# Minibinder substitutions against a TNase-like protein

The target was a TNase-like domain-containing protein from Arcobacteraceae.

Target sequence: MFIKKISTLIFIGLLSYLQADVLKGKVVGISDGDTIKILTQDDKLYKIRLNDIDAPEKSQAFGNKSKENLSNYIFGRYVTVEYKNIDRYQRILGTVYYQGEDINIQQVKDGFAWVYKQYSNKIEYYKAEVEAKATKRGLWMDNNPIEPWNYRKKNK

Starting binder sequence: VETEAQRIWRELREAFRRGDFDGFYEELRRAAALASGEEDAEDFDPDDDDDFENAFYSARRLARER

Folding the sequences together gives this model.
């Protein structure tokens, strides 16, 4: 009996560990090229940070174009957000899907965001960045683009 | 009788449902003006997170007050 109770608790814990959270809503705001607001039908407003990417800041070169590119894909549309974390600023850190397409990677493909974190399980993001660089898409038209994290240090 | 805050909240939600985002942002701006006590919120920027969130939560809160 004791061993069976322990096994049951371990199994339940493993199932909880393997499950990501999902949120669905309509995009009612684009804050910049990697931050949006969604509104649910029950009037809950959520701020979403597009995980794994870093777009130019609003005041940075290509900042407005990155924001506009994201807006063209998803503004006013229903999206699905897959996430595991909420940051200290109450933002959901997630991957945004529209009609099954990963919008986070699309910003990288179009040259309007950098891959931000070095995660080996996101190899397609790094491939997208390499291709955007090679074909001089978006911000890669600039020979010396400044990373948003370095821009923030210089202009803070 | 419906208050100004209740009218703003109703129209905001109706614009949301029908996908009228120009109307949605106009009502959000009116909510910002009402919450500040100003006739017009000329410096309201719906792309500013604080402006957006303050206006939205003010509209919802004020519409629920009697």
């Amino acid at each position: 009996m004791f061993i069976k109770k322990i096994s049951t608790l371990i199994f339940i814990g493993l199932l909880s560990y393997l499950q990501a959270d999902v949120l669905k809503g309509k995009v009612v705001g684009i804050s910049d090229g990697d931050t949006i607001k969604i509104l649910t039908q029950d009037d809950k407003l959520y701020k979403i940070r597009l995980n794994d990417i870093d777009a130019p800041e609003k005041s940075q070169a290509f900042g407005n174009k990155s924001k506009e590119n994201l807006s063209n894909y998803i503004f006013g549309r229903y999206v699905t957000v897959e996430y595991k974390n909420i940051d200290r600023y109450q933002r959901i850190l997630g991957t945004v899907y529209y009609q099954g397409e990963d919008i986070n990677i699309q910003q990288v493909k179009d040259g309007f965001a950098w891959v931000y974190k070095q995660y080996s399980n996101k190899i397609e993001y790094y491939k997208a960045e390499v291709e955007a660089k090679a074909t001089k898409r978006g911000l890669w038209m600039d020979n010396n683009p400044i990373e948003p994290w370095n821009y923030r240090k210089k202009n803070k | 009788v419906e208050t100004e805050a209740q009218r703003i909240w109703r129209e905001l939600r109706e614009a949301f449902r029908r996908g009228d985002f120009d109307g949605f942002y106009e009502e959000l701006r009116r909510a910002a003006a009402l919450a500040s006590g100003e006739e017009d919120a000329e410096d309201f920027d719906p792309d500013d997170d604080d402006d957006f969130e303050n206006a939205f939560y003010s509209a919802r809160r004020l519409a629920r007050e009697r």

All structures and outcomes described here were predicted by a structural model and have not been verified by measurement.

## The helices facing target Val28 and Leu45

The first design, R13H+Y25W+F52D, scored below the starting binder. Originally, binder Arg13 formed a salt bridge with target Asp43, Tyr25 hydrogen-bonded to the backbone of target Val28, and Phe52 in helix 3 rested against target Val28, Lys37 and Leu45. The variant could not be placed reliably. Putting a carboxylate against that largely nonpolar patch was a plausible cost, though its effect was not isolated.

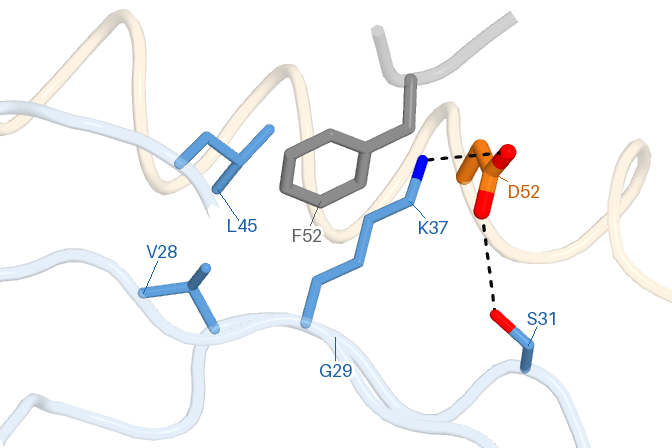
F52D beside target Val28, Lys37 and Leu45, with the old side chain in gray, the new one in orange and target residues in blue. These views use one predicted model apiece and draw its polar contacts as dashes; the text follows the consensus of the predictions, so the two can differ.

D48E+F52H also gave a poorer predicted binder than the start. Binder Asp48, in a loop, had no consistent partner, so suspicion fell on replacing Phe52 with the smaller, more polar histidine. No dependable binding geometry emerged to confirm this.

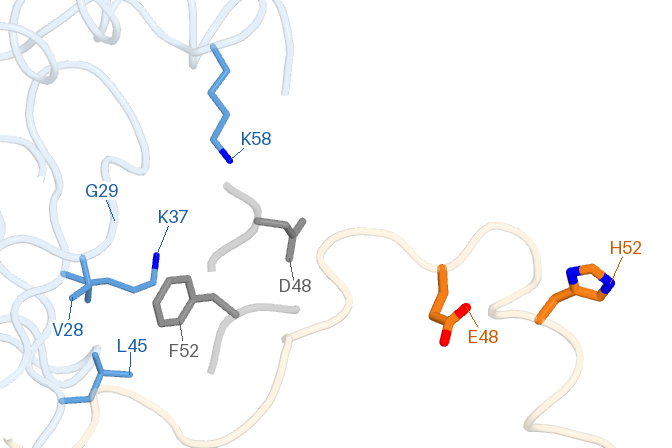
F52H and D48E overlaid on the earlier design's pose, near target Val28, Lys37, Leu45 and Lys58.

The calculation disfavored R13H+D49Y+F56D relative to the start and left its placement uncertain. In helix 3, binder Asp49 had hydrogen-bonded to target Ser31 and paired with target Lys37 and Lys47, while Phe56 had covered target Leu39 and Leu45. With binder Arg13 also gone, the design probably sacrificed both charge pairing and hydrophobic burial.

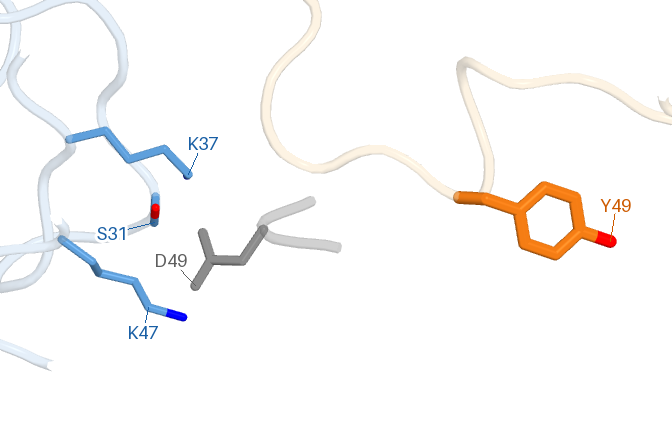
D49Y overlaid on the earlier design's pose, with target Ser31, Lys37 and Lys47.

F24Q+Y57F scored far above the start and became the running best. In helix 2, binder Phe24 had touched target Val28 and Leu39; Gln24 stayed against Val28 and added a hydrogen bond to its backbone. In helix 3, Phe57 kept the tyrosine's contact with target Leu45. Elsewhere, binder Arg17 gained a backbone hydrogen bond with target Lys26, while binder Phe16 and Phe21 lost some packing. The new hydrogen bonds may have helped, but neither substitution was tested alone.

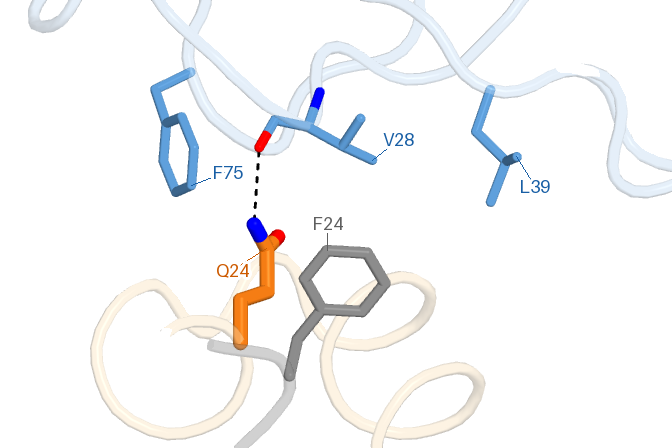
F24Q with target Val28, Leu39 and Phe75.

Adding F21L+F52W produced a far poorer predicted binder, and the pair was not kept. Binder Phe21 in helix 2 had leaned on target Phe75, and Phe52 on target Val28, Lys37 and Leu45. One side chain shrank and the other grew, but without a reliable complex the contacts could not explain the loss.

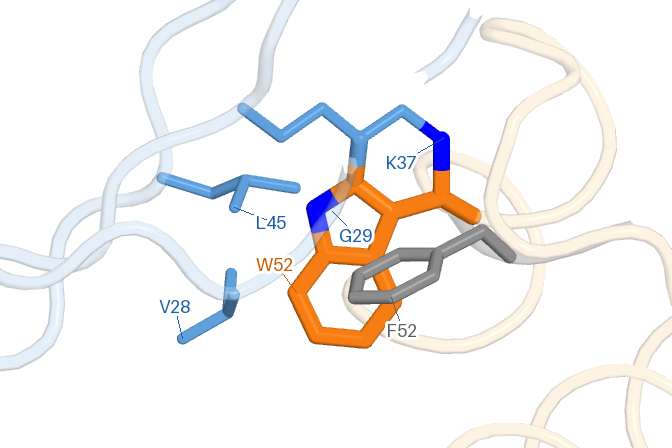
F52W with target Val28, Gly29, Lys37 and Leu45.

F21L+Q24F+F52W was strongly favored over the running best and replaced it. The binder shifted on the target. Its Leu21 reached target Ile30 as well as Phe75, and the restored Phe24 met target Phe75, giving up the glutamine's hydrogen bond. Binder Trp52 now bonded to the backbone of target Val28 while keeping the phenylalanine's packing partners. In helix 1, Phe16 left target Leu39 and gained Lys26, Phe75 and Gly76, while target Asp43 lost its packing with binder Trp9 and its salt bridge with binder Arg13.

This design differed from the preceding one only at position 24, so phenylalanine was much preferred to glutamine alongside Leu21 and Trp52. Possibly the glutamine and tryptophan competed for the same stretch of target backbone.

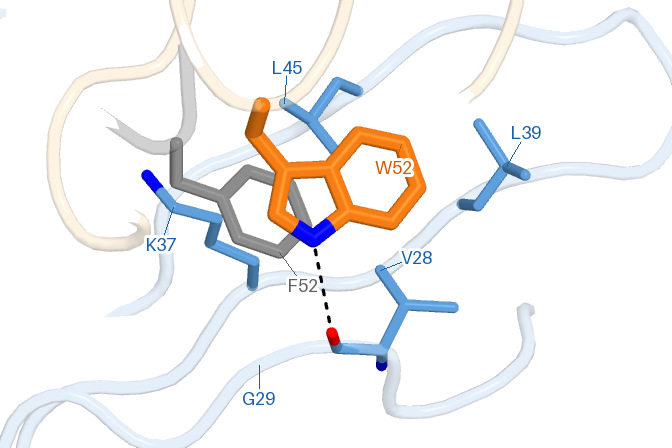
F52W among target Val28, Lys37, Leu39 and Leu45.

## The target Phe75 patch and the Asp43 edge

F16D+D49L+F56M scored far below the new running best, with no trustworthy placement. Binder Phe16 had spanned target Lys26, Val28, Phe75 and Gly76, a surface probably ill suited to aspartate. Leucine could not reproduce the salt bridge from binder Asp49 to target Lys37, and a flexible methionine replaced the ring lying on target Leu39.

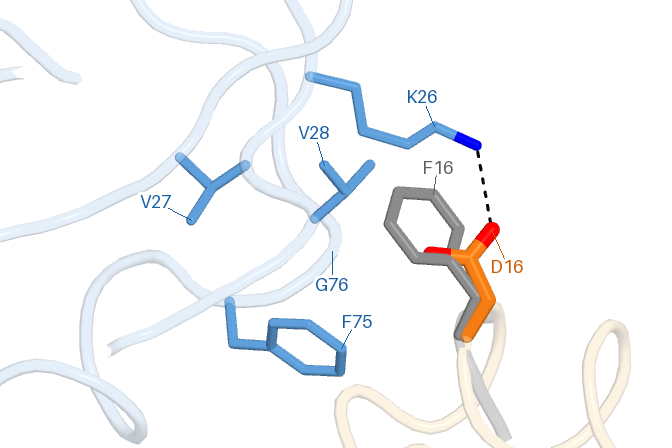
F16D with target Lys26, Val28, Phe75 and Gly76.

F16L+W52Y+R60A was computed to be unfavorable. Binder Leu16 kept most of the phenylalanine's partners but missed target Lys26, and Tyr52 preserved both the packing and the hydrogen bond to target Val28. Ala60, in helix 3, gave up the salt bridge with target Asp43. Binder Asp47 also lost its hydrogen bonds to target Ser31 and Lys37, and Tyr25 left target Gly29. These losses apparently outweighed a new salt bridge between binder Asp49 and target Lys47.

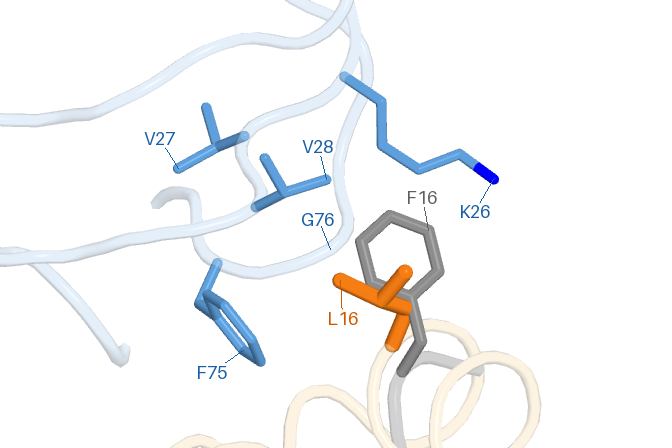
F16L with target Lys26, Val28, Phe75 and Gly76.

With W52F+E53R, the design scored below the running best. Binder Phe52 covered the same target residues as tryptophan but had no side-chain donor for the backbone of target Val28. Next to it, Arg53 touched target Leu45 as glutamate had. Binder Asp49 traded target Leu45 for Lys47, and Asp47 lost its backbone hydrogen bond with target Lys37. The missing hydrogen bonds were a likely cost, although the charge reversal could have contributed.

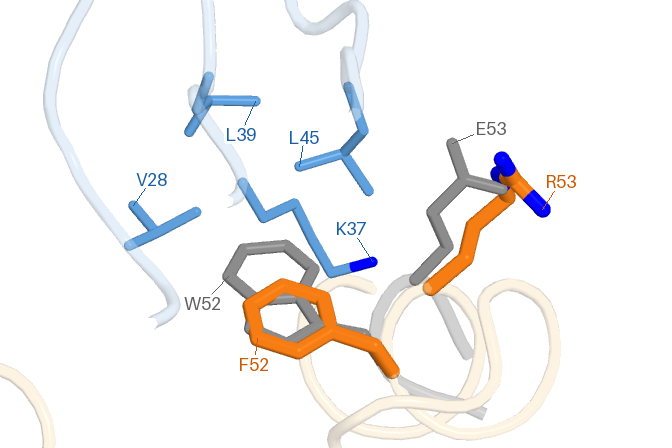
W52F and E53R with target Val28, Lys37, Leu39 and Leu45.

The calculation strongly disfavored F24Y+R60L and found no convincing arrangement for it. Tyrosine added a hydroxyl to the binder ring that had met target Phe75, and leucine removed the charge that had paired with target Asp43. Either an awkwardly buried polar group or the missing salt bridge could have been responsible.

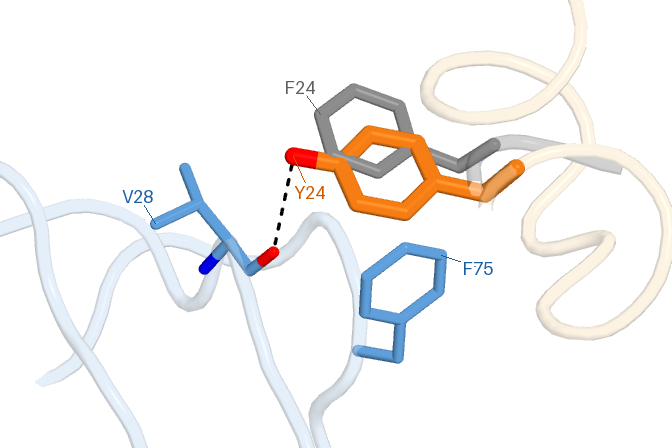
F24Y with target Val28 and Phe75.

F57K+R60K made a far poorer predicted binder. Binder Lys60 maintained the salt bridge with target Asp43, but Lys57 found no lasting contact where phenylalanine had lain against that same residue. Binder Asp49 and Glu53 also came away from target Leu45. Keeping the charge pair thus seemed insufficient when packing along helix 3 loosened.

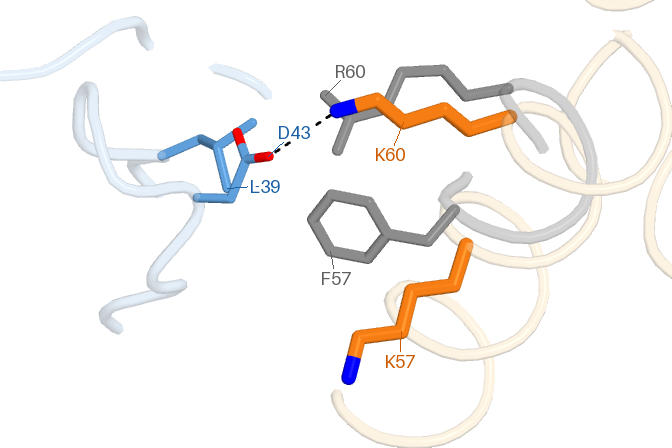
R60K and F57K with target Leu39 and Asp43.

A15D+F16Y, both in helix 1, scored far below the running best. Binder position 15 only grazed target Phe75, whether as alanine or aspartate. Tyr16 retained target Lys26 and Val28 but exchanged Phe75 and Gly76 for Leu39. The hydroxyl may have steered the ring off its patch, though a cost from the neighboring aspartate could not be excluded.

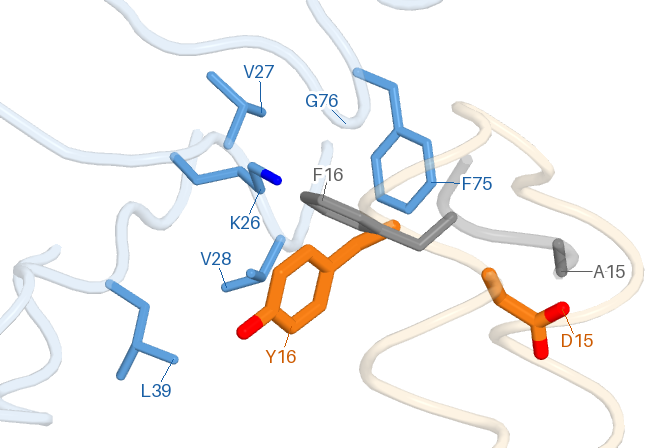
F16Y and A15D with target Lys26, Val28, Leu39, Phe75 and Gly76.

## Target Lys37 and the surrounding contacts

D49N+W52Y+F57Y was computed to be highly unfavorable. Binder Asn49 merely brushed target Lys37, losing the aspartate's salt bridge and its contact with target Leu45. Binder Asp47 also lost its backbone hydrogen bond with that lysine. Tyr52 kept the tryptophan's interactions, while Tyr57 hydrogen-bonded to the backbone of target Asp43 and touched target Leu45. The weakened network around the lysine was the most evident explanation.

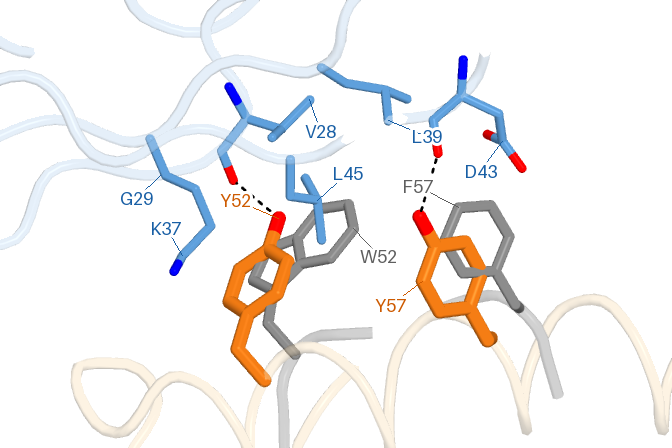
W52Y and F57Y with target Val28, Lys37, Asp43 and Leu45.

D20L+D49S+R60H likewise scored far below the running best. Binder Asp20, in a loop, had only skimmed target Phe75. The other substitutions probably mattered more, since serine and a mostly neutral histidine were poor stand-ins for the charges facing target Lys37 and Asp43. The modelled complex was too uncertain to check this.

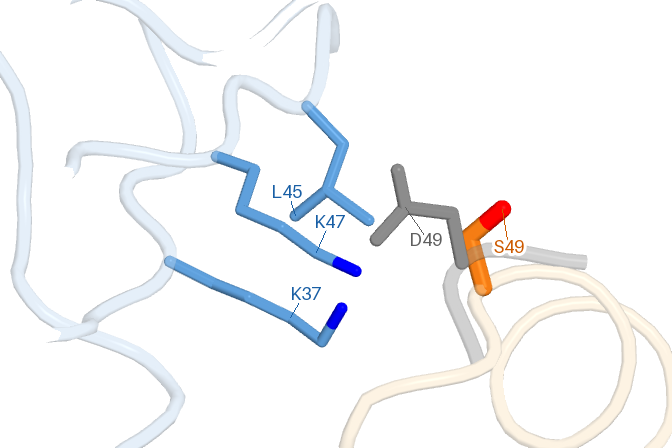
D49S overlaid on the earlier design's pose, with target Lys37, Leu45 and Lys47.

F24E+R60K was strongly disfavored by the calculation, and its binding mode remained unresolved. Lysine at binder position 60 had earlier preserved the salt bridge with target Asp43, albeit in another disfavored design. The likelier problem was therefore glutamate, which put a charge where binder Phe24 had met the ring of target Phe75.

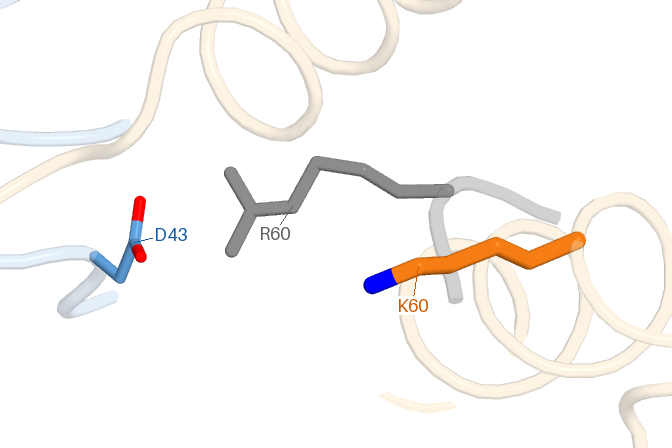
R60K overlaid on the earlier design's pose, with target Asp43.

L21V+F24L+W52L yielded a far poorer predicted binder that could not be positioned with confidence. It shrank the binder side chains facing target Ile30, Phe75 and Val28, and removed the indole's hydrogen bond. Hydrophobic character alone seemed inadequate without the matching size and shape.

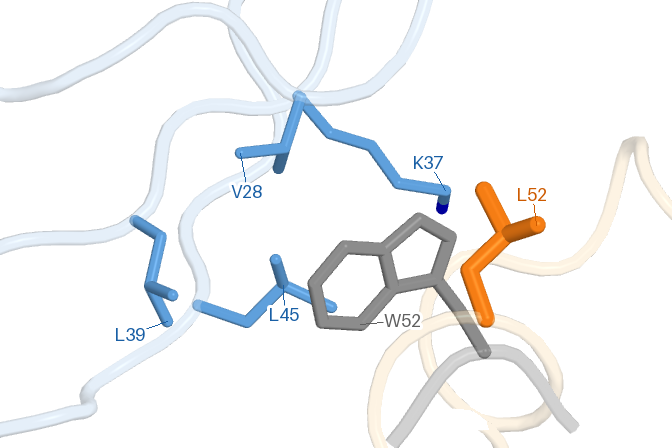
W52L overlaid on the earlier design's pose, with target Val28, Lys37, Leu39 and Leu45.

L21F+F57Y scored far below the running best and had no reliable placement. Binder Leu21 had fitted against target Ile30 and Phe75, and Phe57 against target Asp43. These reversions left Trp52 as the only difference from the start, suggesting that the tryptophan needed one or both of those companions.

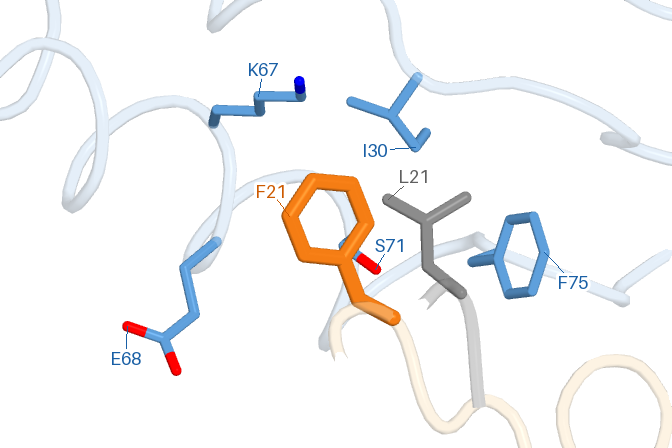
L21F with target Ile30, Lys67, Ser71 and Phe75.

The calculation heavily disfavored F16Y+D47Q. Binder Asp47, in the loop before helix 3, had hydrogen-bonded to target Ser31, made a backbone hydrogen bond with target Lys37 and paired with target Lys58. The longer, neutral glutamine could not keep that salt bridge, and Tyr16 may again have fitted poorly near target Phe75. The new contacts could not be established.

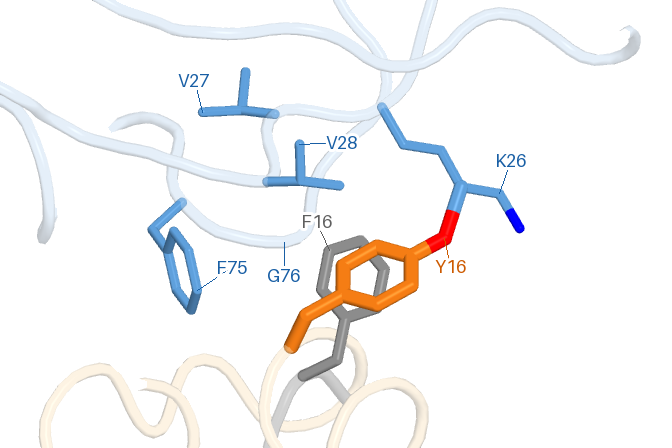
F16Y with target Lys26, Val28, Phe75 and Gly76.

## The interface as a whole

The best design overall came from F21L+Q24F+F52W, added after F24Q+Y57F. Its net difference from the start was F21L+F52W+Y57F, and it was a far better predicted binder.

Final binder sequence: VETEAQRIWRELREAFRRGDLDGFYEELRRAAALASGEEDAEDFDPDDDDDWENAFFSARRLARER

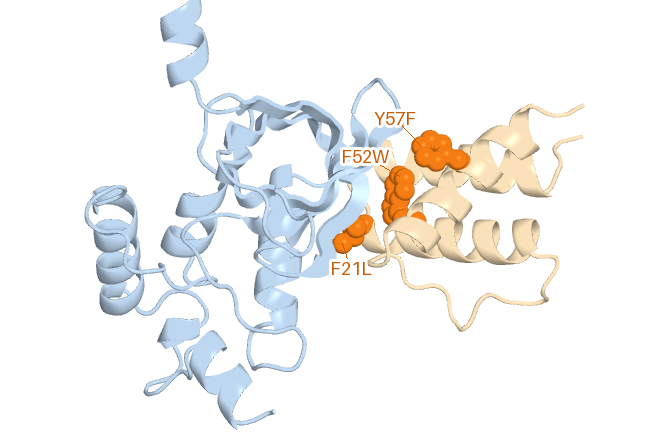
The final complex, with the target in pale blue, the binder in pale orange and side chains that differ from the start as orange spheres.

The predictions favored a closely fitted hydrophobic center. Binder Phe16, Leu21 and Phe24 gathered around target Phe75, with Tyr25 bonding to the backbone of target Ile30. Binder position 52 suited a large aromatic able to cover target Val28, Lys37 and Leu45 while donating a hydrogen bond to the backbone. Tryptophan filled that role; tyrosine made the same contacts but appeared only in disfavored combinations. Binder Phe56 and Phe57 extended the packing to target Leu39 and Asp43.

Around that center, the predictions favored complementary charges: binder Asp47 and Asp49 toward target Lys58 and Lys37, and binder Arg60 toward target Asp43. They disfavored designs that neutralized these residues, put charges or smaller side chains at the aromatic positions of the best design, or added hydroxyls at binder positions 16, 24 or 57. These preferences were inferred from combined substitutions, and position 24 showed how strongly one residue could change the predicted value of others.